# Tuning an antibody Fv against a phage Gp9 family protein

The target was a phage Gp9 family protein from Lactobacillales, or possibly one domain of it: MSFKPIPKRILIHEVNYTPFTKSTSGWGGDSKAKSQLIKKVRFEPSKTVRKTNTNEEKLIKGTLFIDGKYSEPFIELEVKSVIEYKGEKLIVESCDPIYGRKDTPHHYEVTLI

The starting antibody Fv was: VH: QVQLVQSGAEVKKPGASVKVSCKAFGYTFDDDDVHWVRQAPGQGLEWVGWIDISSGSANYAQKFQGRVTMTRDTSISTAYMELSRLRSDDTAVYYCARDSDDDGDTAIWGQGTMVTVSS VL: DIQMTQSPSSVSASVGDRVTIACRASESIYFFLNWYQQRPGKAPQLLIYAATYLASGVPSRFSGSGSGTDFTLTINSLQPEDFATYYCQQFYGVPVTFGGGTKLEIK

Modelled complex:
């Protein structure tokens, strides 16, 4: 893979991220899970049927790119978490770290269903 | 005026080795990546690998693994590619190219080094 | 490896023409595609970065489009200096791979 950051001029999207552990695991005190705004990301829509990491066939609605240099924040997303993009709610099917030459991820590719 | 200047053409016999140099001018040679790309006569471009100038760590295309070594000497702003156990199908122009961390702004290529492998 | 297929392999055109060059990836590479221009006897030069972004100093008559597997380089109003070979290059997967090239010749 080329090891340049994803160009910041195409990182034009924002999403709201609601972690699965905060949305389902709180006892009374966390029933309204807090979302976190993630800025400077790229959502690539698709309509692809794929076998997922659980080996089920699901409609993949897109891939979210979170870049190590430019995205705010740069965080790994929890599987089953909610991503809201332009009013549409999507579920994190997988969050794959993509490495360049360094031990830290270059970016994340997040599969959304 | 940023440029990469490569060593001169080489003629080699099968089984020999070649070491191509790539000297940087007009920028600080310490944190960009350098790629090596070759082009056989009348053919397209083929990626050989790259080196991280800051660490000296390199990654090679599988086809060249075990036959290629990429190094650098920051004191003279020079990257090197050494290809061993040469075969006639290694005949190509070998380019070095700087991979800048900018938004695709400056991809600077050397002028190329012709390596001819013939018996 | 991700295979890149360019078409046509050559095209003959006149100054002032509009030319399109296609590039297809064997699997989705999203937007991870560059275009290069190579004049005879010269090293390649970056033309388009990340499918659509013009490299610094590139004239606006060049444009890139597409995502996923299908990409297009368009040259509006050809100039004499545009007669060259054009390569697409993916940088999504390792190894980095190039298309076979499209030679643009003067008619």
């Amino acid at each position: 893979m080329s090891f340049k950051p994803i160009p910041k001029r195409i990182l034009i999207h924002e999403v709201n991220y609601t972690p699965f552990t905060k949305s389902t695991s709180g006892w009374g005190g966390d029933s309204k899970a807090k979302s976190q705004l993630i800025k400077k990301v790229r959502f690539e829509p698709s309509k692809t049927v794929r076998k997922t990491n659980t080996n089920e066939e699901k409609l993949i609605k897109g891939t979210l790119f979170i870049d190590g240099k430019y995205s705010e924040p740069f965080i790994e997303l929890e599987v089953k978490s909610v991503i809201e993009y332009k009013g549409e709610k999507l579920i994190v099917e997988s969050c794959d770290p993509i490495y360049g030459r360094k031990d830290t991820p270059h970016h994340y590719e997040v599969t959304l269903i | 005026q940023v440029q990469l200047v490569q060593s001169g053409a080489e003629v080699k016999k099968p089984g020999a080795s070649v070491k191509v140099s790539c000297k940087a001018f007009g920028y600080t040679f310490d944190d960009d990546d350098v790629h090596w790309v070759r082009q056989a006569p009348g053919q397209g471009l083929e990626w050989v690998g790259w080196i991280d100038i800051s660490s000296g760590s390199a990654n090679y295309a599988q086809k060249f693994q075990g036959r290629v070594t990429m190094t650098r000497d920051t004191s003279i702003s020079t990257a090197y590619m050494e290809l061993s156990r040469l075969r006639s199908d290694d005949t190509a122009v070998y380019y070095c190219a700087r991979d800048s961390d900018d938004d695709g702004d400056t991809a600077i290529w050397g002028q190329g080094t012709m390596v001819t492998v013939s018996s | 490896d991700i295979q890149m297929t360019q078409s046509p392999s050559s095209v003959s055109a006149s100054v002032g023409d509009r030319v399109t060059i296609a590039c297809r990836a064997s699997e989705s590479i999203y937007f991870f595609l560059n275009w290069y221009q190579q004049r005879p006897g010269k090293a390649p030069q970056l033309l388009i970065y990340a499918a659509t972004y013009l490299a610094s100093g590139v004239p606006s008559r060049f444009s890139g489009s597409g995502s996923g597997t299908d990409f297009t380089l368009t040259i509006n109003s050809l100039q004499p200096e545009d007669f060259a070979t054009y390569y697409c290059q993916q940088f999504y997967g390792v190894p980095v791979t190039f298309g076979g090239g499209t030679k643009l010749e003067i008619k």

All structures and binding effects here were computed, not measured. Numbering runs sequentially along each chain. Antibody residues always carry VH or VL, and unlabelled residues belong to the target.

The site took in the target's N-terminal loop, from Met1 to Pro7, and the helical Arg9 and Ile10. Strands supplied Arg42, Glu44, Thr63, Phe65, His107 and Glu109, and other loops added Tyr70 and Arg101. At the start, the aromatic run of VL Tyr30, VL Phe31 and VL Phe32 gathered around Phe65, while VH Trp50 lay against Phe3 and Arg101. Each trial mutated the baseline, meaning the best design so far.

## Trial 1: VH Ala58→Leu, VH Ser100→Ile, VL Phe91→Leu and VL Tyr92→Glu

These four mutations came out about level with the baseline in the prediction and were not kept. VL Tyr92 had packed against Glu109 and hydrogen-bonded to it, whereas glutamate put a like charge beside it. VL Leu91 touched Met1 instead of Ser2, and the two VH positions stayed peripheral. New salt bridges, from VH Asp32 to Lys4 and VH Asp102 to Lys69, may have offset the repulsion.

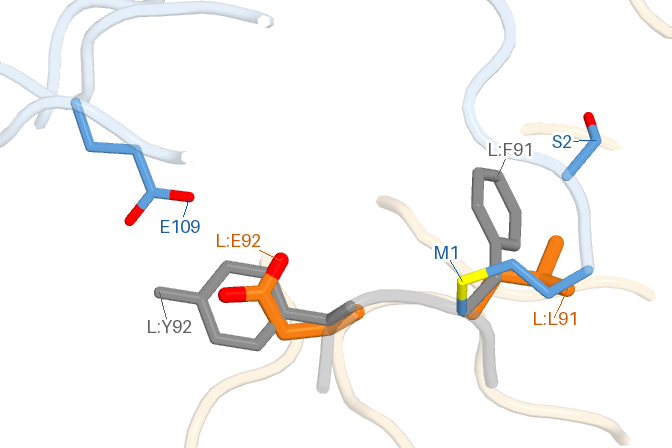
VL Tyr92→Glu and VL Phe91→Leu near Met1, Ser2 and Glu109, with old side chains gray, new ones orange and target residues blue. In every panel, a dashed line is a polar contact in that particular model; the text counts only contacts that most of the models share.

## Trial 2: VH Ser57→Gly and VL Phe32→Leu

This pair brought a predicted loss. In CDR-L1, VL Phe32 had rested on Ile6 and Phe65, while VH Ser57 only grazed Arg101. The variant could not be placed reliably, so its contacts were unknown. Leucine is hydrophobic too, but may have been a poor substitute for a broad, flat ring.

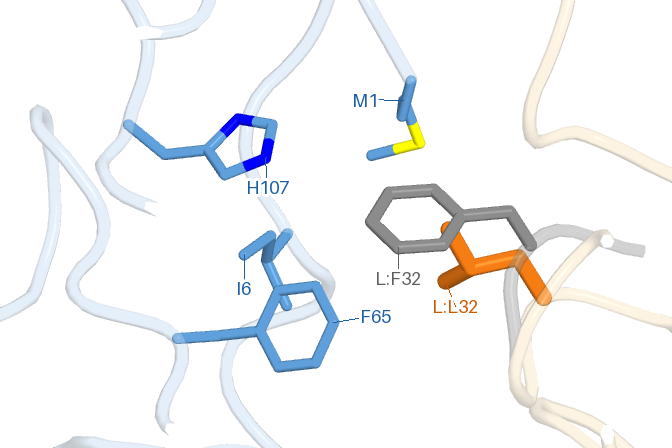
VL Phe32→Leu beside target Met1, Ile6, Phe65 and His107.

## Trial 3: VH Asn59→Tyr and VL Tyr92→Asp

With these mutations, the design scored below the baseline and gave no trustworthy pose. Aspartate replaced Glu109's hydrogen-bonding partner with a short acid, a plausible cost. Yet glutamate had been tolerated there in trial 1, so charge alone was an incomplete explanation. The larger VH Tyr59, at a position bordering Arg101, could also have contributed.

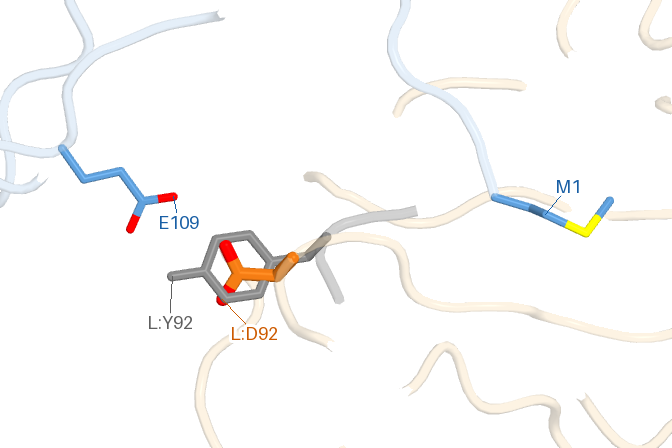
VL Tyr92→Asp with target Met1 and Glu109.

## Trial 4: VH Ser100→Asn and VL Phe32→Leu

The combination was predicted to destabilize the complex, and its binding mode was uncertain. VH Ser100 had merely brushed Lys4. Since VL Leu32 had now lost alongside two different mutations, the likelier cause was removing the ring that lay against Ile6 and Phe65.

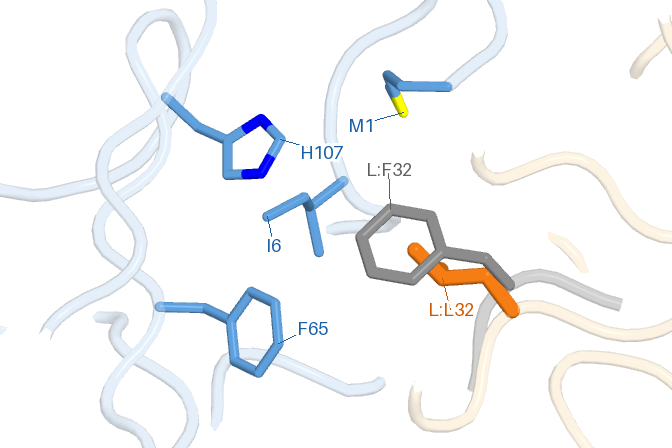
VL Phe32→Leu among target Met1, Ile6, Phe65 and His107.

## Trial 5: VH Gly104→Ser and VL Tyr53→Leu

This pair brought a large predicted gain and became the baseline. In CDR-L2, VL Tyr53 had leaned on Arg9 and hydrogen-bonded to it. Leucine gave up that bond but packed against both Arg9 and Ile10, suggesting that the helix suited a branched hydrocarbon.

VH Ser104 skimmed Pro7, where the glycine had skimmed Lys4. Elsewhere, VH Asp105 gained a salt bridge with Arg9, and VL Ser67 a hydrogen bond to Glu44. Neither mutation could be credited separately.

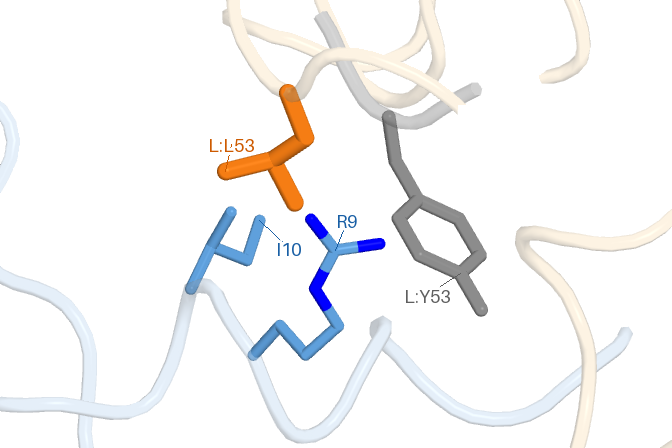
VL Tyr53→Leu beside target Arg9 and Ile10.

## Trial 6: VH Trp50→Met and VL Phe31→Asn

These mutations came out far behind in the prediction, with no dependable placement on the target. VL Phe31 had spanned Ile6, Ile10, Arg42, Glu44 and Phe65, and VH Trp50 had covered Ser2 and Phe3. A small polar amide and a flexible methionine probably could not replace so much aromatic surface.

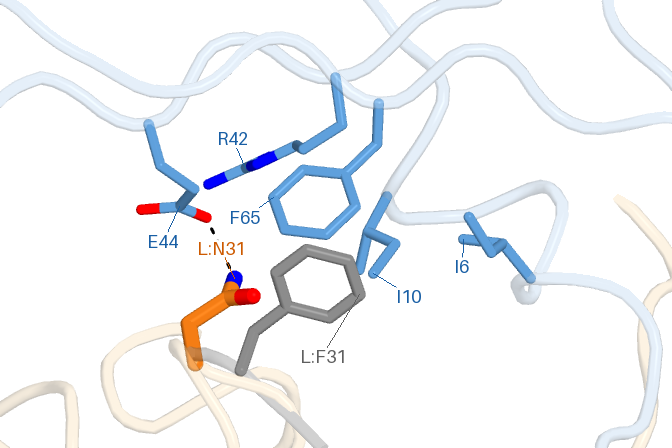
VL Phe31→Asn amid target Ile6, Ile10, Arg42, Glu44 and Phe65.

## Trial 7: VL Phe32→Tyr and VL Thr52→Ile

The double mutant scored above the baseline, and both mutations were carried forward. VL Tyr32 kept a ring on Phe65, though it no longer packed against Ile6. VL Thr52 had made no lasting contact, but isoleucine reached Ile10, and this extra nonpolar cover may have helped. VL Leu53 also picked up Pro7, VL Tyr30 met Glu44, and VH Asp31 gained a backbone hydrogen bond with Arg101.

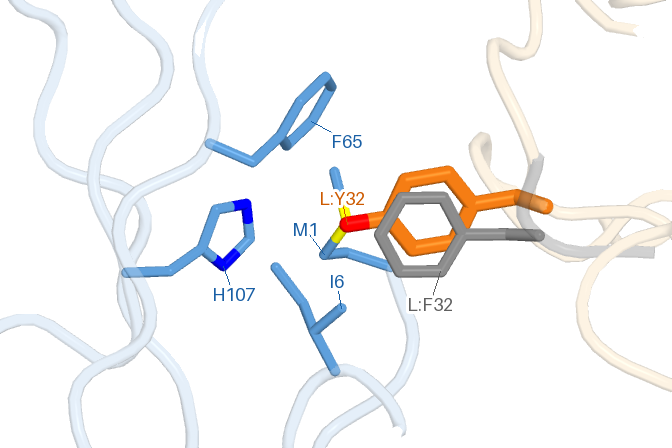
VL Phe32→Tyr with target Met1, Ile6, Phe65 and His107.

## Trial 8: VH Ile53→Pro and VL Ala55→Asp

The result of this pair was a predicted loss. Neither position held a steady contact with the target before or after, yet VL Tyr32 lost its packing on Phe65, and VL Phe91 its packing on Ser2. The effect was presumably indirect, perhaps through proline constraining CDR-H2, but the contacts did not reveal a cause.

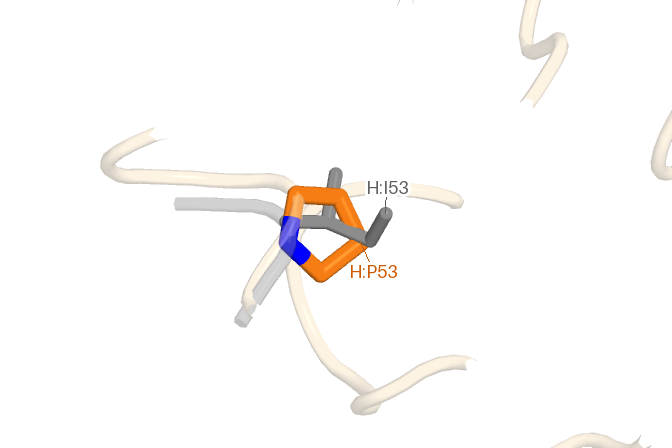
VH Ile53→Pro, with the old binder laid onto the new pose and no target residue near enough to draw.

## Trial 9: VL Leu54→Phe and VL Tyr92→Trp

Together these were predicted to destabilize the complex severely, and no clear pose emerged. VL Leu54 had only just reached Arg9, whereas VL Tyr92 had packed and hydrogen-bonded with Glu109. Tryptophan is bulkier and holds its hydrogen-bond donor in a different place, so it may have fitted poorly. The added phenylalanine could equally have disturbed CDR-L2.

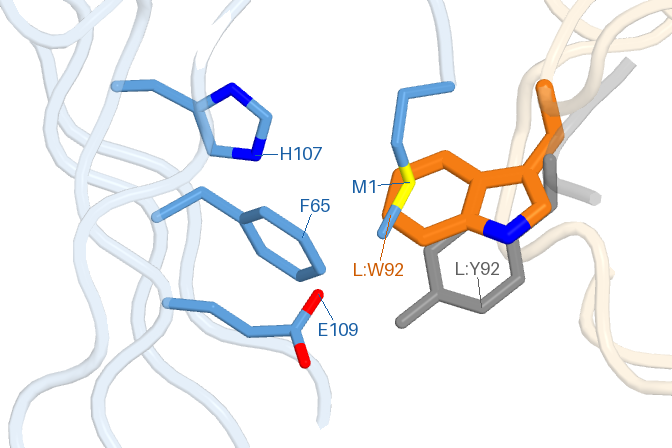
VL Tyr92→Trp near target Met1, Phe65, His107 and Glu109.

## Trial 10: VH Trp50→Phe and VL Leu53→Glu

This variant scored far below the baseline and could not be positioned with confidence. VL Leu53 had lain across Pro7, Arg9 and Ile10. Glutamate might seem a natural partner for arginine, but the other two neighbours were nonpolar, and burying a charge against them was probably costly. Shrinking VH Trp50 may also have weakened the packing on Phe3.

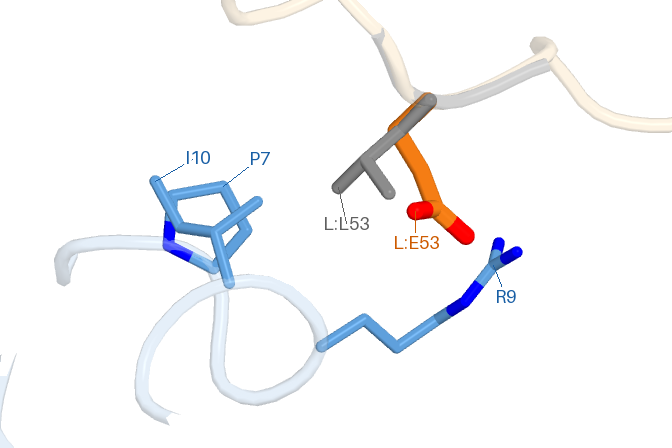
VL Leu53→Glu by target Pro7, Arg9 and Ile10, with the variant laid onto the earlier design's pose.

## Trial 11: VH Val34→Met, VH Ser54→Glu, VH Ser57→Lys and VL Ala50→Tyr

The four mutations came out ahead in the prediction, and all joined the baseline. VL Ala50 had touched Ile10, while the much larger tyrosine covered Pro7 as well. None of the new VH side chains held a steady contact, making the ring the most visible explanation, though an unproven one. The gain came despite lost packing between VH Asp52 and Arg101, VH Asp99 and Lys4, and VL Tyr49 and Pro7.

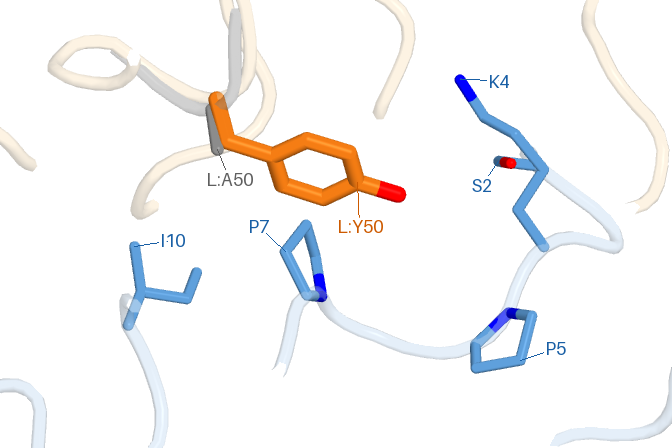
VL Ala50→Tyr alongside target Ser2, Lys4, Pro5, Pro7 and Ile10.

## Trial 12: VL Phe31→Ser, VL Leu53→Val, VL Phe91→Met and VL Tyr92→Arg

This set produced a large predicted loss and no reliable model of the complex. Serine removed the ring lying on Ile6, Ile10 and Phe65, valine shortened the side chain facing the helix, and methionine replaced the ring on Ser2. Arginine could in principle have paired with Glu109, but any such benefit was apparently outweighed.

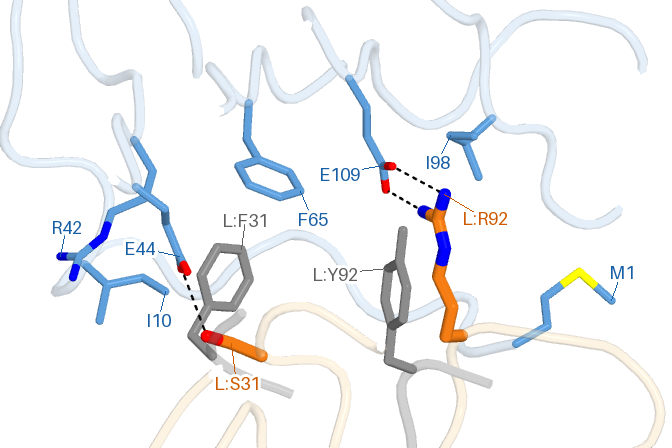
VL Phe31→Ser and VL Tyr92→Arg with target residues including Ile10, Phe65 and Glu109.

## Trial 13: VH Ser100→Thr, VL Phe31→Met, VL Ile52→Arg and VL Leu54→Ile

These mutations scored below the baseline. VL Met31 kept most of phenylalanine's partners but lost Arg42. VL Arg52 still lay against Ile10, while bringing a positive charge close to that same Arg42. Thinner packing and repulsion may have outweighed the additions, which included a backbone hydrogen bond between VH Thr100 and Lys4 and salt bridges to Lys4 and Lys69. VL Ile54 stayed at the fringe of Arg9.

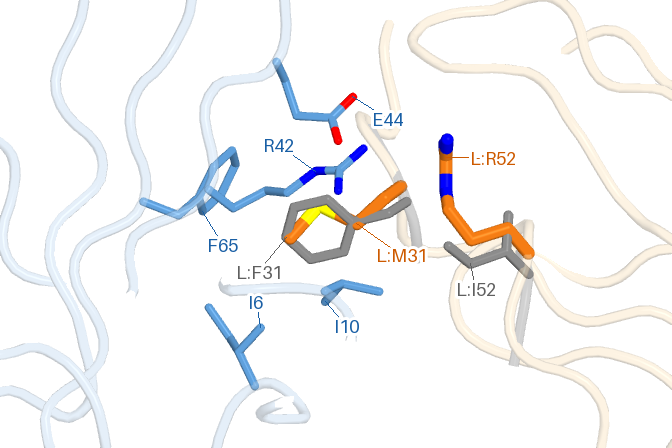
VL Phe31→Met and VL Ile52→Arg near target Ile6, Ile10, Arg42, Glu44 and Phe65.

## Trial 14: VL Tyr30→His and VL Phe31→Met

The two neighbouring mutations fell far behind in the prediction. VL His30 retained Thr63 and Phe65 but lost tyrosine's contact with Glu44, and VL Met31 again missed Arg42. Both replacements were smaller, which suggested that CDR-L1 needed its original rings to cover the charged strand residues as well as Phe65.

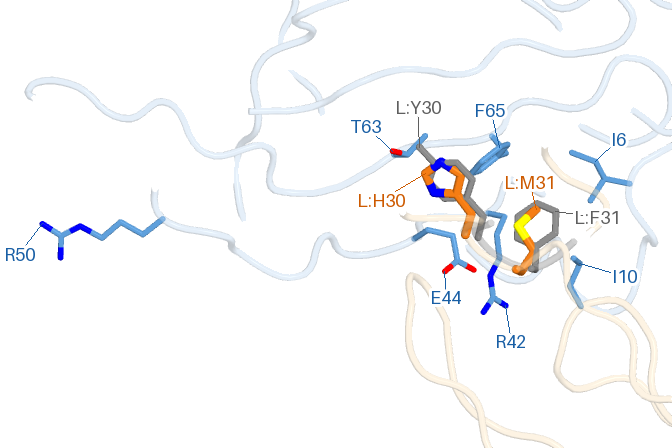
VL Tyr30→His and VL Phe31→Met with target residues including Arg42, Glu44, Thr63 and Phe65.

## Trial 15: VH Asp32→Tyr, VL Ile29→Val, VL Tyr32→Phe and VL Tyr50→Ala

This group, which included two reversions, gave a predicted loss. VL Ala50 touched Pro7 but no longer Ile10, and VH Tyr32 lacked the aspartate's backbone hydrogen bond with Arg101. VL Phe32 stayed on Phe65, and VL position 29 remained out of contact. Packing on Phe3 and Ser2 also fell away elsewhere. The result fitted a useful role for VL Tyr50 without isolating it.

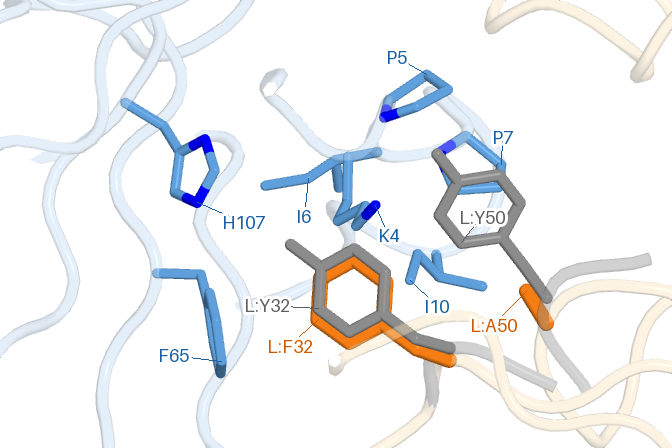
VL Tyr50→Ala and VL Tyr32→Phe with target residues including Pro7, Ile10 and Phe65.

## Trial 16: VH Asp52→Glu, VL Tyr30→Thr, VL Tyr49→Asp and VL Phe91→Leu

The combination was predicted to destabilize the complex greatly. VL Thr30 held Phe65 but gave up Glu44 and Thr63. VH Glu52 lost the aspartate's salt bridge with Arg101 despite keeping its charge, a hint that length mattered. VL Leu91 only brushed Met1 and Ser2, and VL Tyr92 stopped packing against Glu109. A new salt bridge from the framework's VL Asp49 to Lys4 evidently did not compensate.

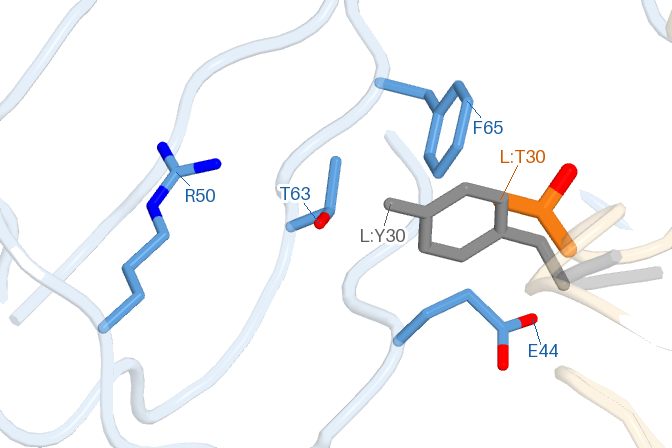
VL Tyr30→Thr beside target Glu44, Arg50, Thr63 and Phe65.

## Trial 17: VH Asp33→Glu, VL Phe31→Tyr, VL Tyr49→Met and VL Tyr50→Phe

These four mutations scored far below the baseline. The contacts did little to explain it: VH Glu33, VL Tyr31 and VL Phe50 all kept their predecessors' partners, and VL position 49 remained marginal. Possible costs included burying a hydroxyl at VL position 31 and a new approach of VH Arg98 to the like-charged Lys4.

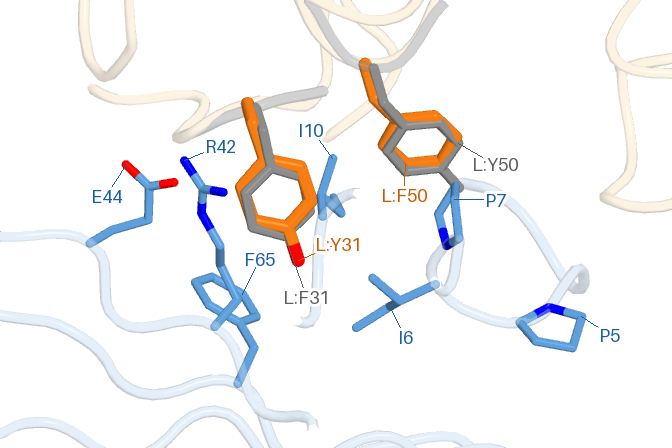
VL Phe31→Tyr and VL Tyr50→Phe with target residues including Pro7, Ile10, Arg42 and Phe65.

## The final design

The best design came from trial 11 and scored far above the start. It carried VH Val34→Met, Ser54→Glu, Ser57→Lys and Gly104→Ser, together with VL Phe32→Tyr, Ala50→Tyr, Thr52→Ile and Tyr53→Leu. Its interface was predicted with confidence.

Its sequence was: VH: QVQLVQSGAEVKKPGASVKVSCKAFGYTFDDDDMHWVRQAPGQGLEWVGWIDIESGKANYAQKFQGRVTMTRDTSISTAYMELSRLRSDDTAVYYCARDSDDDSDTAIWGQGTMVTVSS VL: DIQMTQSPSSVSASVGDRVTIACRASESIYFYLNWYQQRPGKAPQLLIYYAILLASGVPSRFSGSGSGTDFTLTINSLQPEDFATYYCQQFYGVPVTFGGGTKLEIK

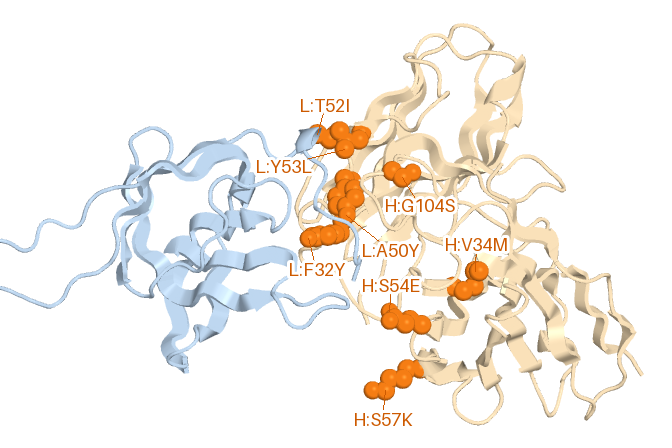
The final complex, with the target pale blue, the binder pale orange and side chains that differ from the start as orange spheres.

## What this target wants from a binder

The predictions favored broad aromatic and nonpolar coverage, mostly from VL. Around the target's Phe65, that meant tyrosine at VL 30, phenylalanine at VL 31 and an aromatic ring at VL 32. Over Pro7 and the Arg9–Ile10 helix, it meant VL Tyr50, VL Ile52 and VL Leu53. Polar contacts completed the modelled interface: VL Tyr92 and VL Ser67 hydrogen-bonded to Glu109 and Glu44 respectively, and the short acids VH Asp33 and VH Asp52 paired with Arg101.

The predictions went against designs that shrank the CDR-L1 rings, replaced VL Phe31 or VH Trp50, or put a charge at VL 52 or VL 53. No replacement for VL Tyr92 came out ahead, and extra salt bridges did not rescue designs that gave up CDR-L1 packing. Because mutations always came in groups, these preferences remained inferences. The most consistent was to keep the rings around Phe65 and extend hydrophobic contact over Pro7 and Ile10.